Scientist: The target is a phage related protein from Bacillales.

Its sequence is: MFIIQNIETEFYLKHNGSESLEHPYIEVACPGDAEAFSSLKHAKYAVTWYCDMFKKWRIIDVYEGKSYVKNKIFEFVLEEAM

The starting minibinder, 68 residues long, is: SRFFRSAGESAEAVEILRELLRQVRESGPIRRVASYIEYLERNPESEEFEEVYDAVYRRLLEAIRAQQ

Predicted starting complex, target first:
């Protein structure tokens, strides 16, 4: 299970409750309210096409406790833990 | 090669993407493509230019095909 975090604000993407296709996600403070993505591929797609490219985003694997960040515009790498 | 793309060549390439975007009638997630096009316009010498260009071009073609 994967969630998406704005690195600067530390807010999370949540599916907005409206049927608006233009803005399918909003940012919320609580990770428990975040949209859960079923795969890393789906989370990467969401960051790439639904998130502001001029901001920095982190994909968090909730079960494994791992995070992924962009190395390049279309490439994600495992974030070093320490 | 790609790193040495001239400003005129980059401007022509970006205009192609803007024309494709005008052909897309759906406004949802495709609107984020405009930000990538802006990035390409402002960063013609980026080492990622052609990778981003190709991905945006493909995404726009997919959107156009979906509305046919």
């Amino acid at each position: 299970m994967f969630i998406i975090q704005n690195i600067e604000t530390e807010f999370y993407l949540k599916h907005n409750g409206s049927e608006s296709l233009e803005h399918p996600y909003i940012e919320v403070a609580c990770p428990g309210d975040a949209e859960a993505f079923s795969s890393l591929k789906h989370a990467k797609y969401a960051v790439t096409w639904y998130c502001d490219m001029f901001k920095k985003w982190r994909i968090i694997d909730v079960y494994e406790g791992k995070s992924y960040v962009k190395n390049k515009i279309f490439e994600f790498v495992l974030e070093e833990a320490m | 090669s790609r790193f040495f793309r001239s400003a005129g060549e980059s401007a022509e390439a970006v205009e192609i993407l803007r024309e494709l975007l005008r052909q897309v009638r759906e406004s949802g997630p495709i609107r984020r493509v405009a930000s990538y096009i802006e990035y390409l316009e402002r960063n013609p010498e980026s080492e990622e230019f052609e990778e981003v260009y190709d991905a945006v071009y493909r995404r726009l073609l997919e959107a156009i095909r979906a509305q046919q």

Colleague: Every structure and binding outcome here is a prediction drawn from a modelled interface, not a measurement.

Scientist: The first candidate has tyrosine in place of Ser35, in the binder's second helix. How does it fare?

Colleague: It comes out behind the starting design in the prediction. Neither version settles into a reliable position on the target, so there are no contacts to explain the difference. The starting design remains the parent, the one on which further mutations are made.

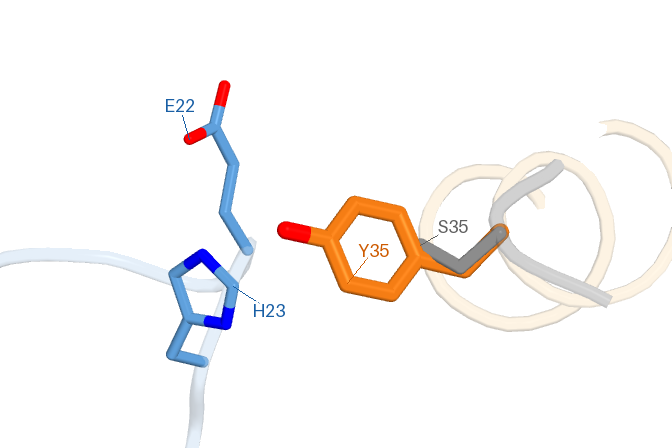
Tyrosine in place of binder Ser35 near target Glu22 and His23, with the old binder laid onto the new pose, the old side chain gray, the new one orange and target residues blue. Each close-up shows one of several predicted models, with close polar atoms joined by dashes; the description keeps to bonds found in a majority of the models.

Scientist: What about proline in place of Arg32 together with arginine in place of Ser35, both in that helix?

Colleague: The pair is predicted to improve binding, and this candidate becomes the parent. The binder now has a well-defined placement. Its Pro32 rests against the target's Trp49, Tyr50 and Cys51, while its Arg35 lies against target Phe54 and forms a salt bridge with Asp52. A compact nonpolar ring suits an aromatic patch, and a positive side chain suits an aspartate, but the mutations come together, so neither can take the credit alone.

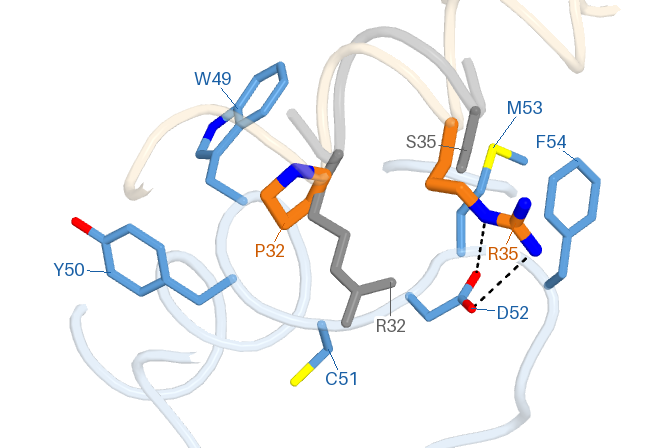
Proline in place of binder Arg32 and arginine in place of Ser35, with target Trp49, Tyr50, Cys51, Asp52 and Phe54.

Scientist: What happens with methionine in place of the neighboring Tyr36?

Colleague: Computed binding goes down sharply. In the parent, Tyr36 hydrogen-bonds to the backbone of target Thr48 and nestles among the target's Trp49, Met53, Ile73 and Phe74. With methionine, the binder's placement becomes uncertain. Methionine is hydrophobic, but it lacks both the flat ring and the hydroxyl, which probably accounts for the loss.

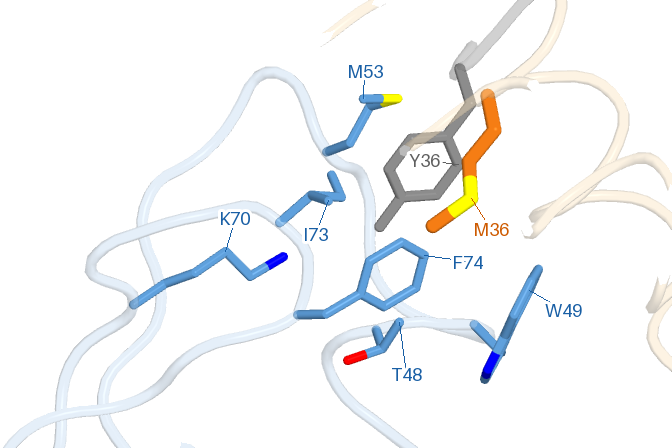
Methionine in place of binder Tyr36, with target Thr48, Trp49, Met53, Ile73 and Phe74.

Scientist: And isoleucine in place of Tyr36?

Colleague: That is predicted to impair binding too, though less severely. Again no dependable arrangement replaces the tyrosine's contacts. Isoleucine's side chain cannot make the hydrogen bond, and it seems that hydrophobic character alone is not enough here.

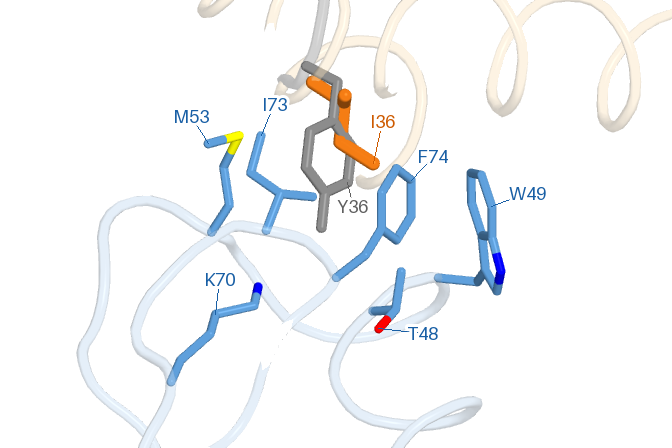
Isoleucine in place of binder Tyr36, with target Thr48, Trp49, Met53, Ile73 and Phe74.

Scientist: In the binder's third helix, what does serine in place of Ala55 do?

Colleague: Computed binding is essentially unchanged, and the parent keeps alanine. Ala55 touches the target's Trp49 and Phe74, whereas serine retains only Phe74. Serine is more polar but nearly as small, which may be why it is tolerated beside these rings.

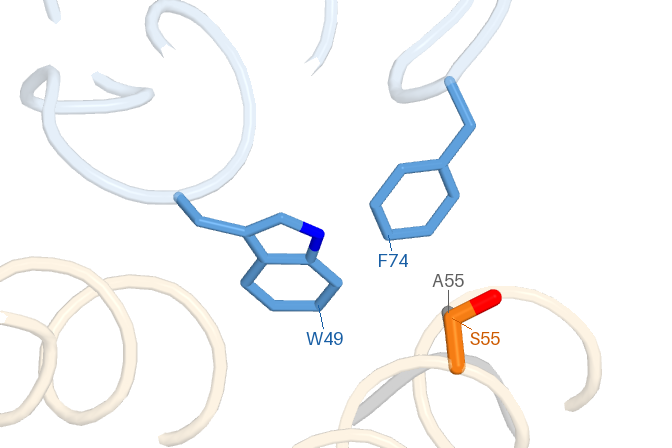
Serine in place of binder Ala55, with target Trp49 and Phe74.

Scientist: Back in the second helix, how about isoleucine in place of Val33?

Colleague: This candidate comes out ahead in the prediction and is the new parent. Valine sits against target Trp49, while isoleucine only grazes it in this model, so the contacts don't explain the gain. Isoleucine is a little larger and generally better suited to a helix, so it might help the binder's own fold.

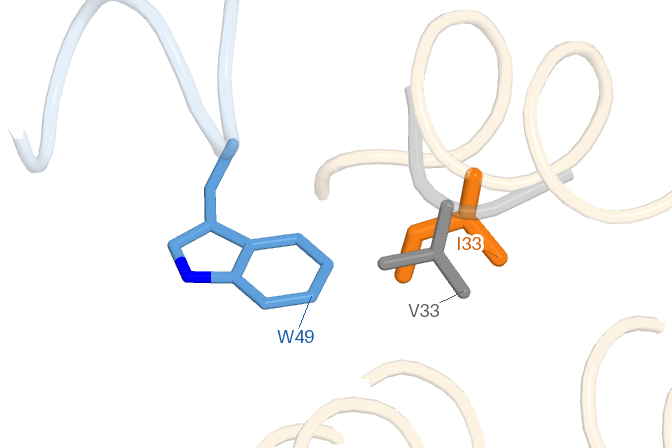
Isoleucine in place of binder Val33, with target Trp49.

Scientist: What comes of tyrosine in place of Glu48, in the third helix?

Colleague: It is predicted to impair binding greatly. The binder's Glu48 lies against target Ile73, and with tyrosine the complex has no reliable arrangement. The mutation removes a negative charge near target Lys72 and adds a bulky ring, and either could be responsible.

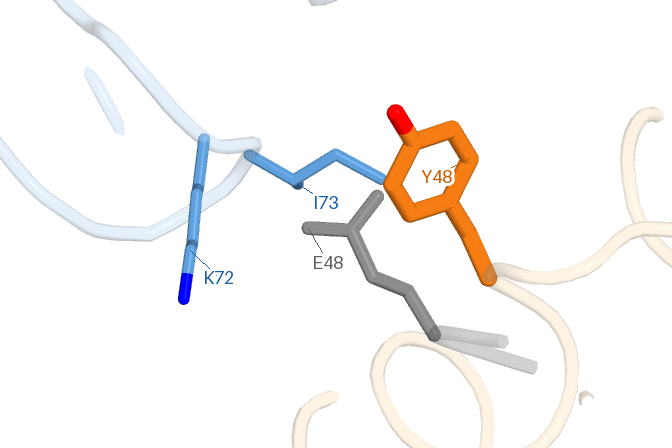
Tyrosine in place of binder Glu48, with target Lys72 and Ile73.

Scientist: Suppose the second helix has phenylalanine in place of Tyr39?

Colleague: The prediction puts it about level with the parent, so tyrosine stays. Tyr39 contacts the target's Met53, Phe54 and Ile73, and phenylalanine keeps Met53 and Ile73. That suggests the ring does the useful work on this hydrophobic surface and the hydroxyl is dispensable.

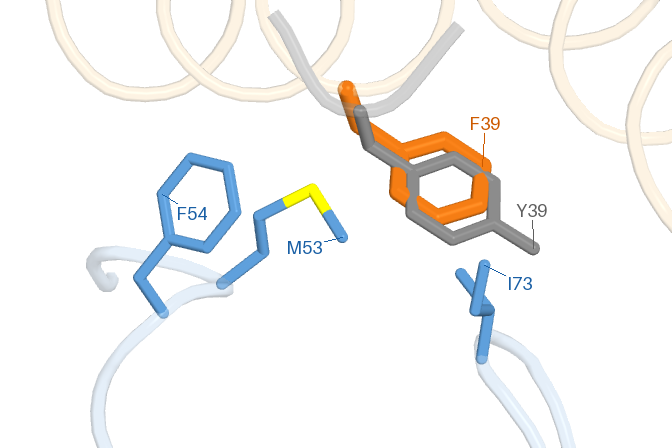
Phenylalanine in place of binder Tyr39, with target Met53, Phe54 and Ile73.

Scientist: How does the binder do with lysine in place of Glu48?

Colleague: It falls far behind in the prediction. Where glutamate leans on target Ile73, lysine brings a positive charge close to target Lys72. Other contacts go as well: binder Arg35 loses its close packing with target Asp52, binder Tyr36 with target Ile73, and binder Tyr39 with target Phe54. Repulsion may be shifting the interface. Since tyrosine also does badly here, the negative charge itself may matter.

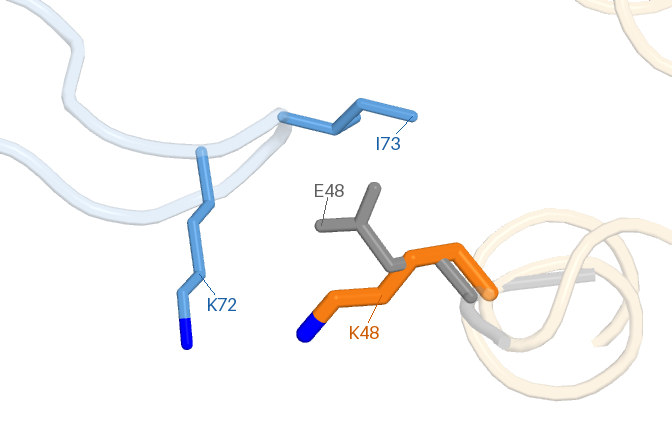
Lysine in place of binder Glu48, with target Lys72 and Ile73.

Scientist: What about aspartate in place of both Glu38 and Tyr39, in the second helix?

Colleague: Computed binding goes down a long way. In the parent, Glu38 touches target Phe54, and Tyr39 covers the target's Met53, Phe54 and Ile73. With the aspartates, the binder cannot be placed with any certainty. Short, charged side chains are probably a poor cover for that greasy patch, though the two effects can't be separated.

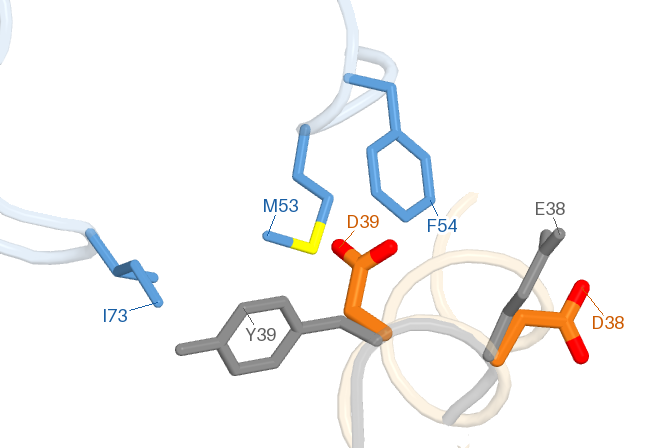
Aspartate in place of binder Glu38 and Tyr39, with the variant laid onto the earlier design's pose beside target Met53, Phe54 and Ile73.

Scientist: And alanine in place of the binder's Tyr36?

Colleague: That is predicted to impair binding severely. A methyl group can neither span the target's hydrophobic cluster nor bond to the backbone of its Thr48, and no clear binding position emerges. Taken with methionine and isoleucine, this points to Tyr36 as an anchor, without showing whether its ring or its hydroxyl matters more.

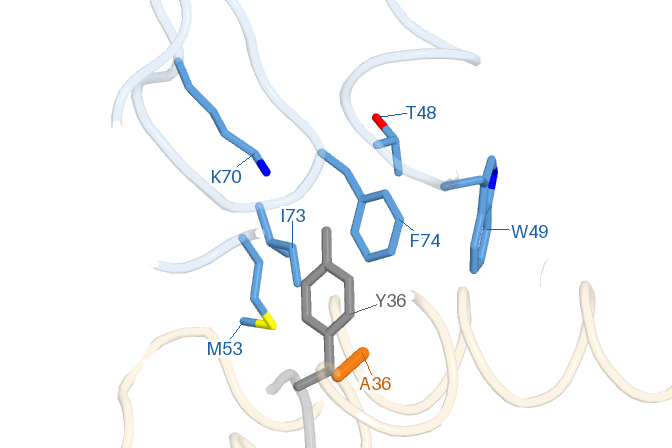
Alanine in place of binder Tyr36, with target Thr48, Trp49, Met53, Ile73 and Phe74.

Scientist: What does methionine in place of the binder's Ala55 give?

Colleague: A large drop in computed binding. Methionine meets the same target residues as alanine, Trp49 and Phe74, so the contacts alone don't account for it. Because serine is tolerated, a reasonable inference is that there is room only for a small side chain.

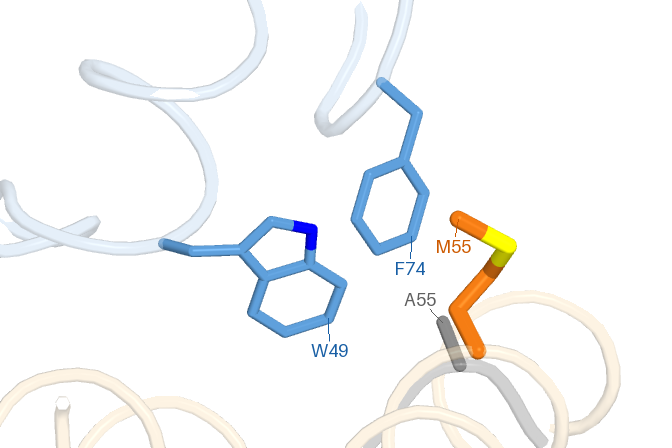
Methionine in place of binder Ala55, with target Trp49 and Phe74.

Scientist: How about aspartate in place of Pro32 in the second helix, with glutamate in place of Arg59 in the third?

Colleague: This candidate comes out far behind in the prediction. The parent's Pro32 sits against target Trp49 and Tyr50, and its Arg59 lies along target Trp49 while hydrogen-bonding to Tyr45 and Tyr50. With both mutations, the binder loses its defined placement. Aromatic faces generally welcome proline rings and positive groups more than carboxylates, so either change could contribute.

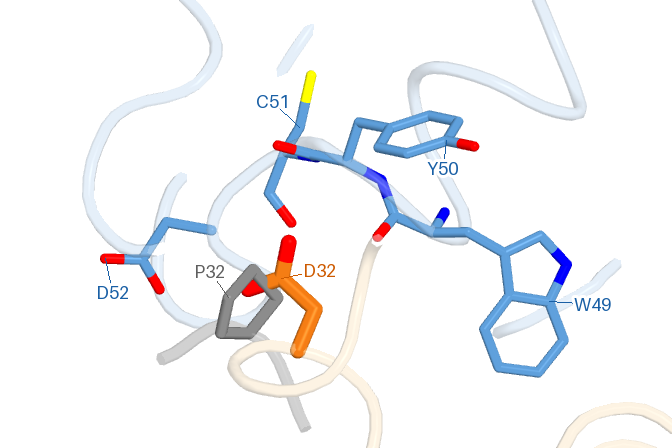
Aspartate in place of binder Pro32, with target Trp49, Tyr50, Cys51 and Asp52.

Scientist: In the loop before the second helix, what does proline in place of Glu26 do?

Colleague: Predicted binding holds about steady, and the mutation is not carried forward. Glu26 has no consistent contact with the target, and proline only brushes target Glu22. That fits a position on the fringe of the interface.

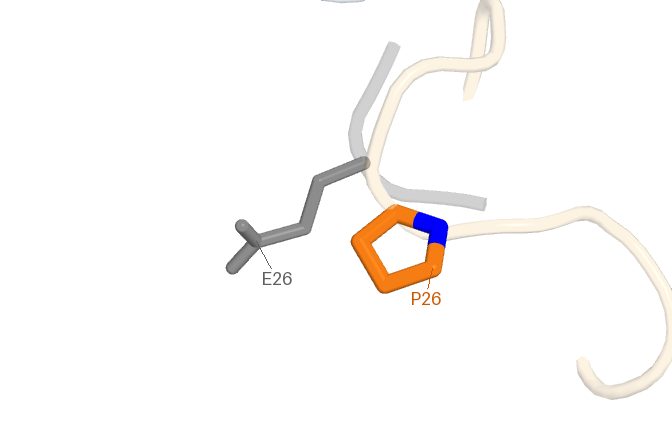
Proline in place of binder Glu26, with no target residue close enough to be drawn.

Scientist: What if the binder has histidine in place of Arg35 and lysine in place of Arg59?

Colleague: Computed binding goes down. His35 hydrogen-bonds to target Asp52 and touches the target's Met53 and Phe54, but the salt bridge is gone. Lys59 keeps target Trp49 and the hydrogen bond to Tyr45, but not the one to Tyr50. Elsewhere, binder Glu48 gains contact with target Lys72, and binder Tyr39 parts from target Phe54. Arginine's reach and broad charged tip may be missed at either position.

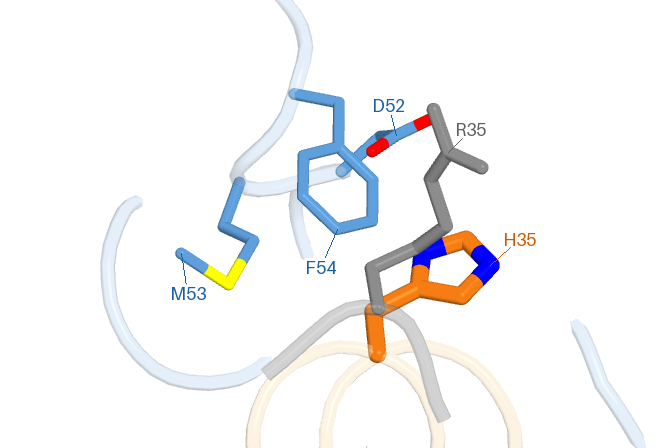
Histidine in place of binder Arg35, with target Asp52, Met53 and Phe54.

Scientist: And valine in place of Ser27, in the binder's loop?

Colleague: Computed binding goes up substantially, making this candidate the parent. Serine only skims the target's Ser20 and Glu22, and valine has no lasting target contact, so direct contacts don't explain the gain. A branched, nonpolar side chain might steady the loop or settle against the binder itself, but that is conjecture.

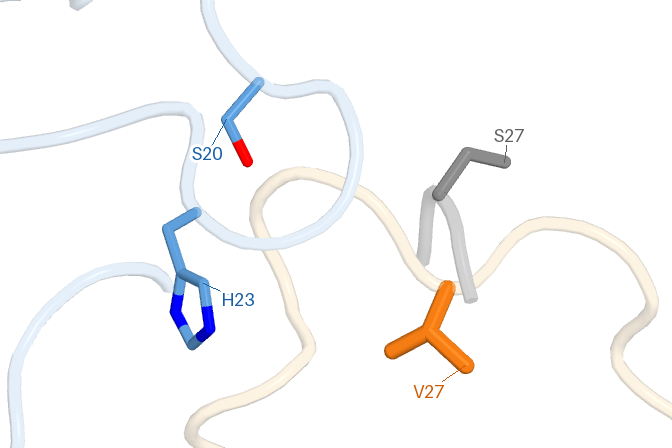
Valine in place of binder Ser27, with target Ser20 and His23.

Scientist: What about phenylalanine in place of Ala7 in the first helix, with alanine in place of Gly28 in the loop?

Colleague: Together they are predicted to impair binding, so the parent stands. Binder position 7 has no regular target contact either way, and Ala28, like glycine, lightly touches the target's Leu21, Glu22 and Pro24. The losses lie elsewhere: binder Arg31 gives up its salt bridge with target Glu22, and binder Ile33 its contact with target Trp49. The loop may need glycine's flexibility, or phenylalanine may disturb the helices, and this candidate can't distinguish the two.

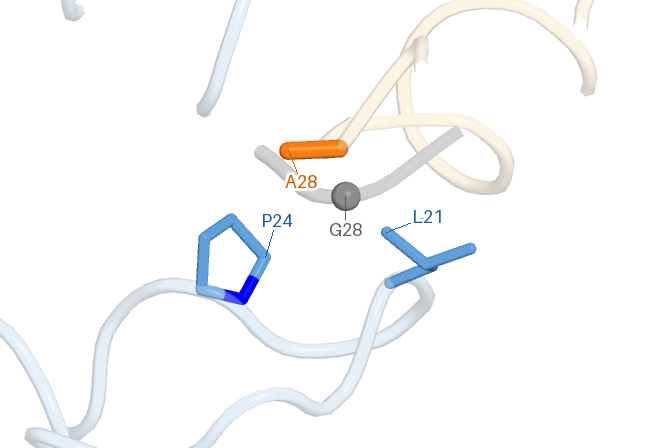
Alanine in place of binder Gly28, with target Leu21 and Pro24.

Scientist: Which design is best overall?

Colleague: The one with valine in place of Ser27, proline in place of Arg32, isoleucine in place of Val33 and arginine in place of Ser35. It comes out far ahead of the start in the prediction, with a confidently modelled interface.

Its sequence is: SRFFRSAGESAEAVEILRELLRQVREVGPIRPIARYIEYLERNPESEEFEEVYDAVYRRLLEAIRAQQ

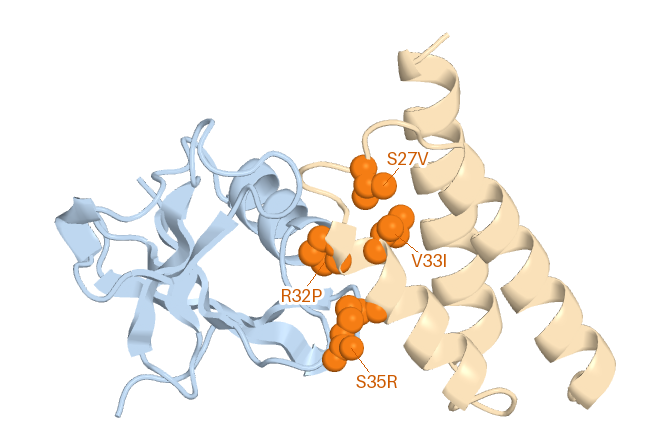
The whole final complex, with the target pale blue, the binder pale orange and the side chains that differ from the start as orange spheres.

Scientist: So what does this target want from a binder?

Colleague: The predictions favor covering the target's hydrophobic surface, formed by Trp49, Tyr50, Met53, Phe54, Ile73 and Phe74, with the binder's second and third helices. On the binder, that means tyrosine at 36, which also bonds to the target's backbone, an aromatic ring at 39 and a small side chain at 55. Binder Pro32 and Ile33 extend the cover, as do Pro29, Ile30, Glu51 and Val52, although those four are untested.

Polar partners surround that core. Binder Arg35 pairs with target Asp52, binder Arg31 with target Glu22, and binder Arg59 with target Tyr45 and Trp49, while glutamate is favored at binder position 48, near target Lys72. The support for Pro32, Arg35 and Arg59 comes from paired mutations, so their separate contributions are uncertain. Valine at binder position 27 is strongly favored despite having no steady target contact.

In the binder, the predictions argue against aliphatic replacements for Tyr36, a long side chain at 55, lysine or tyrosine at 48, and acidic substitutions at the pairs 32 and 59 or 38 and 39, which face the target's aromatic rings.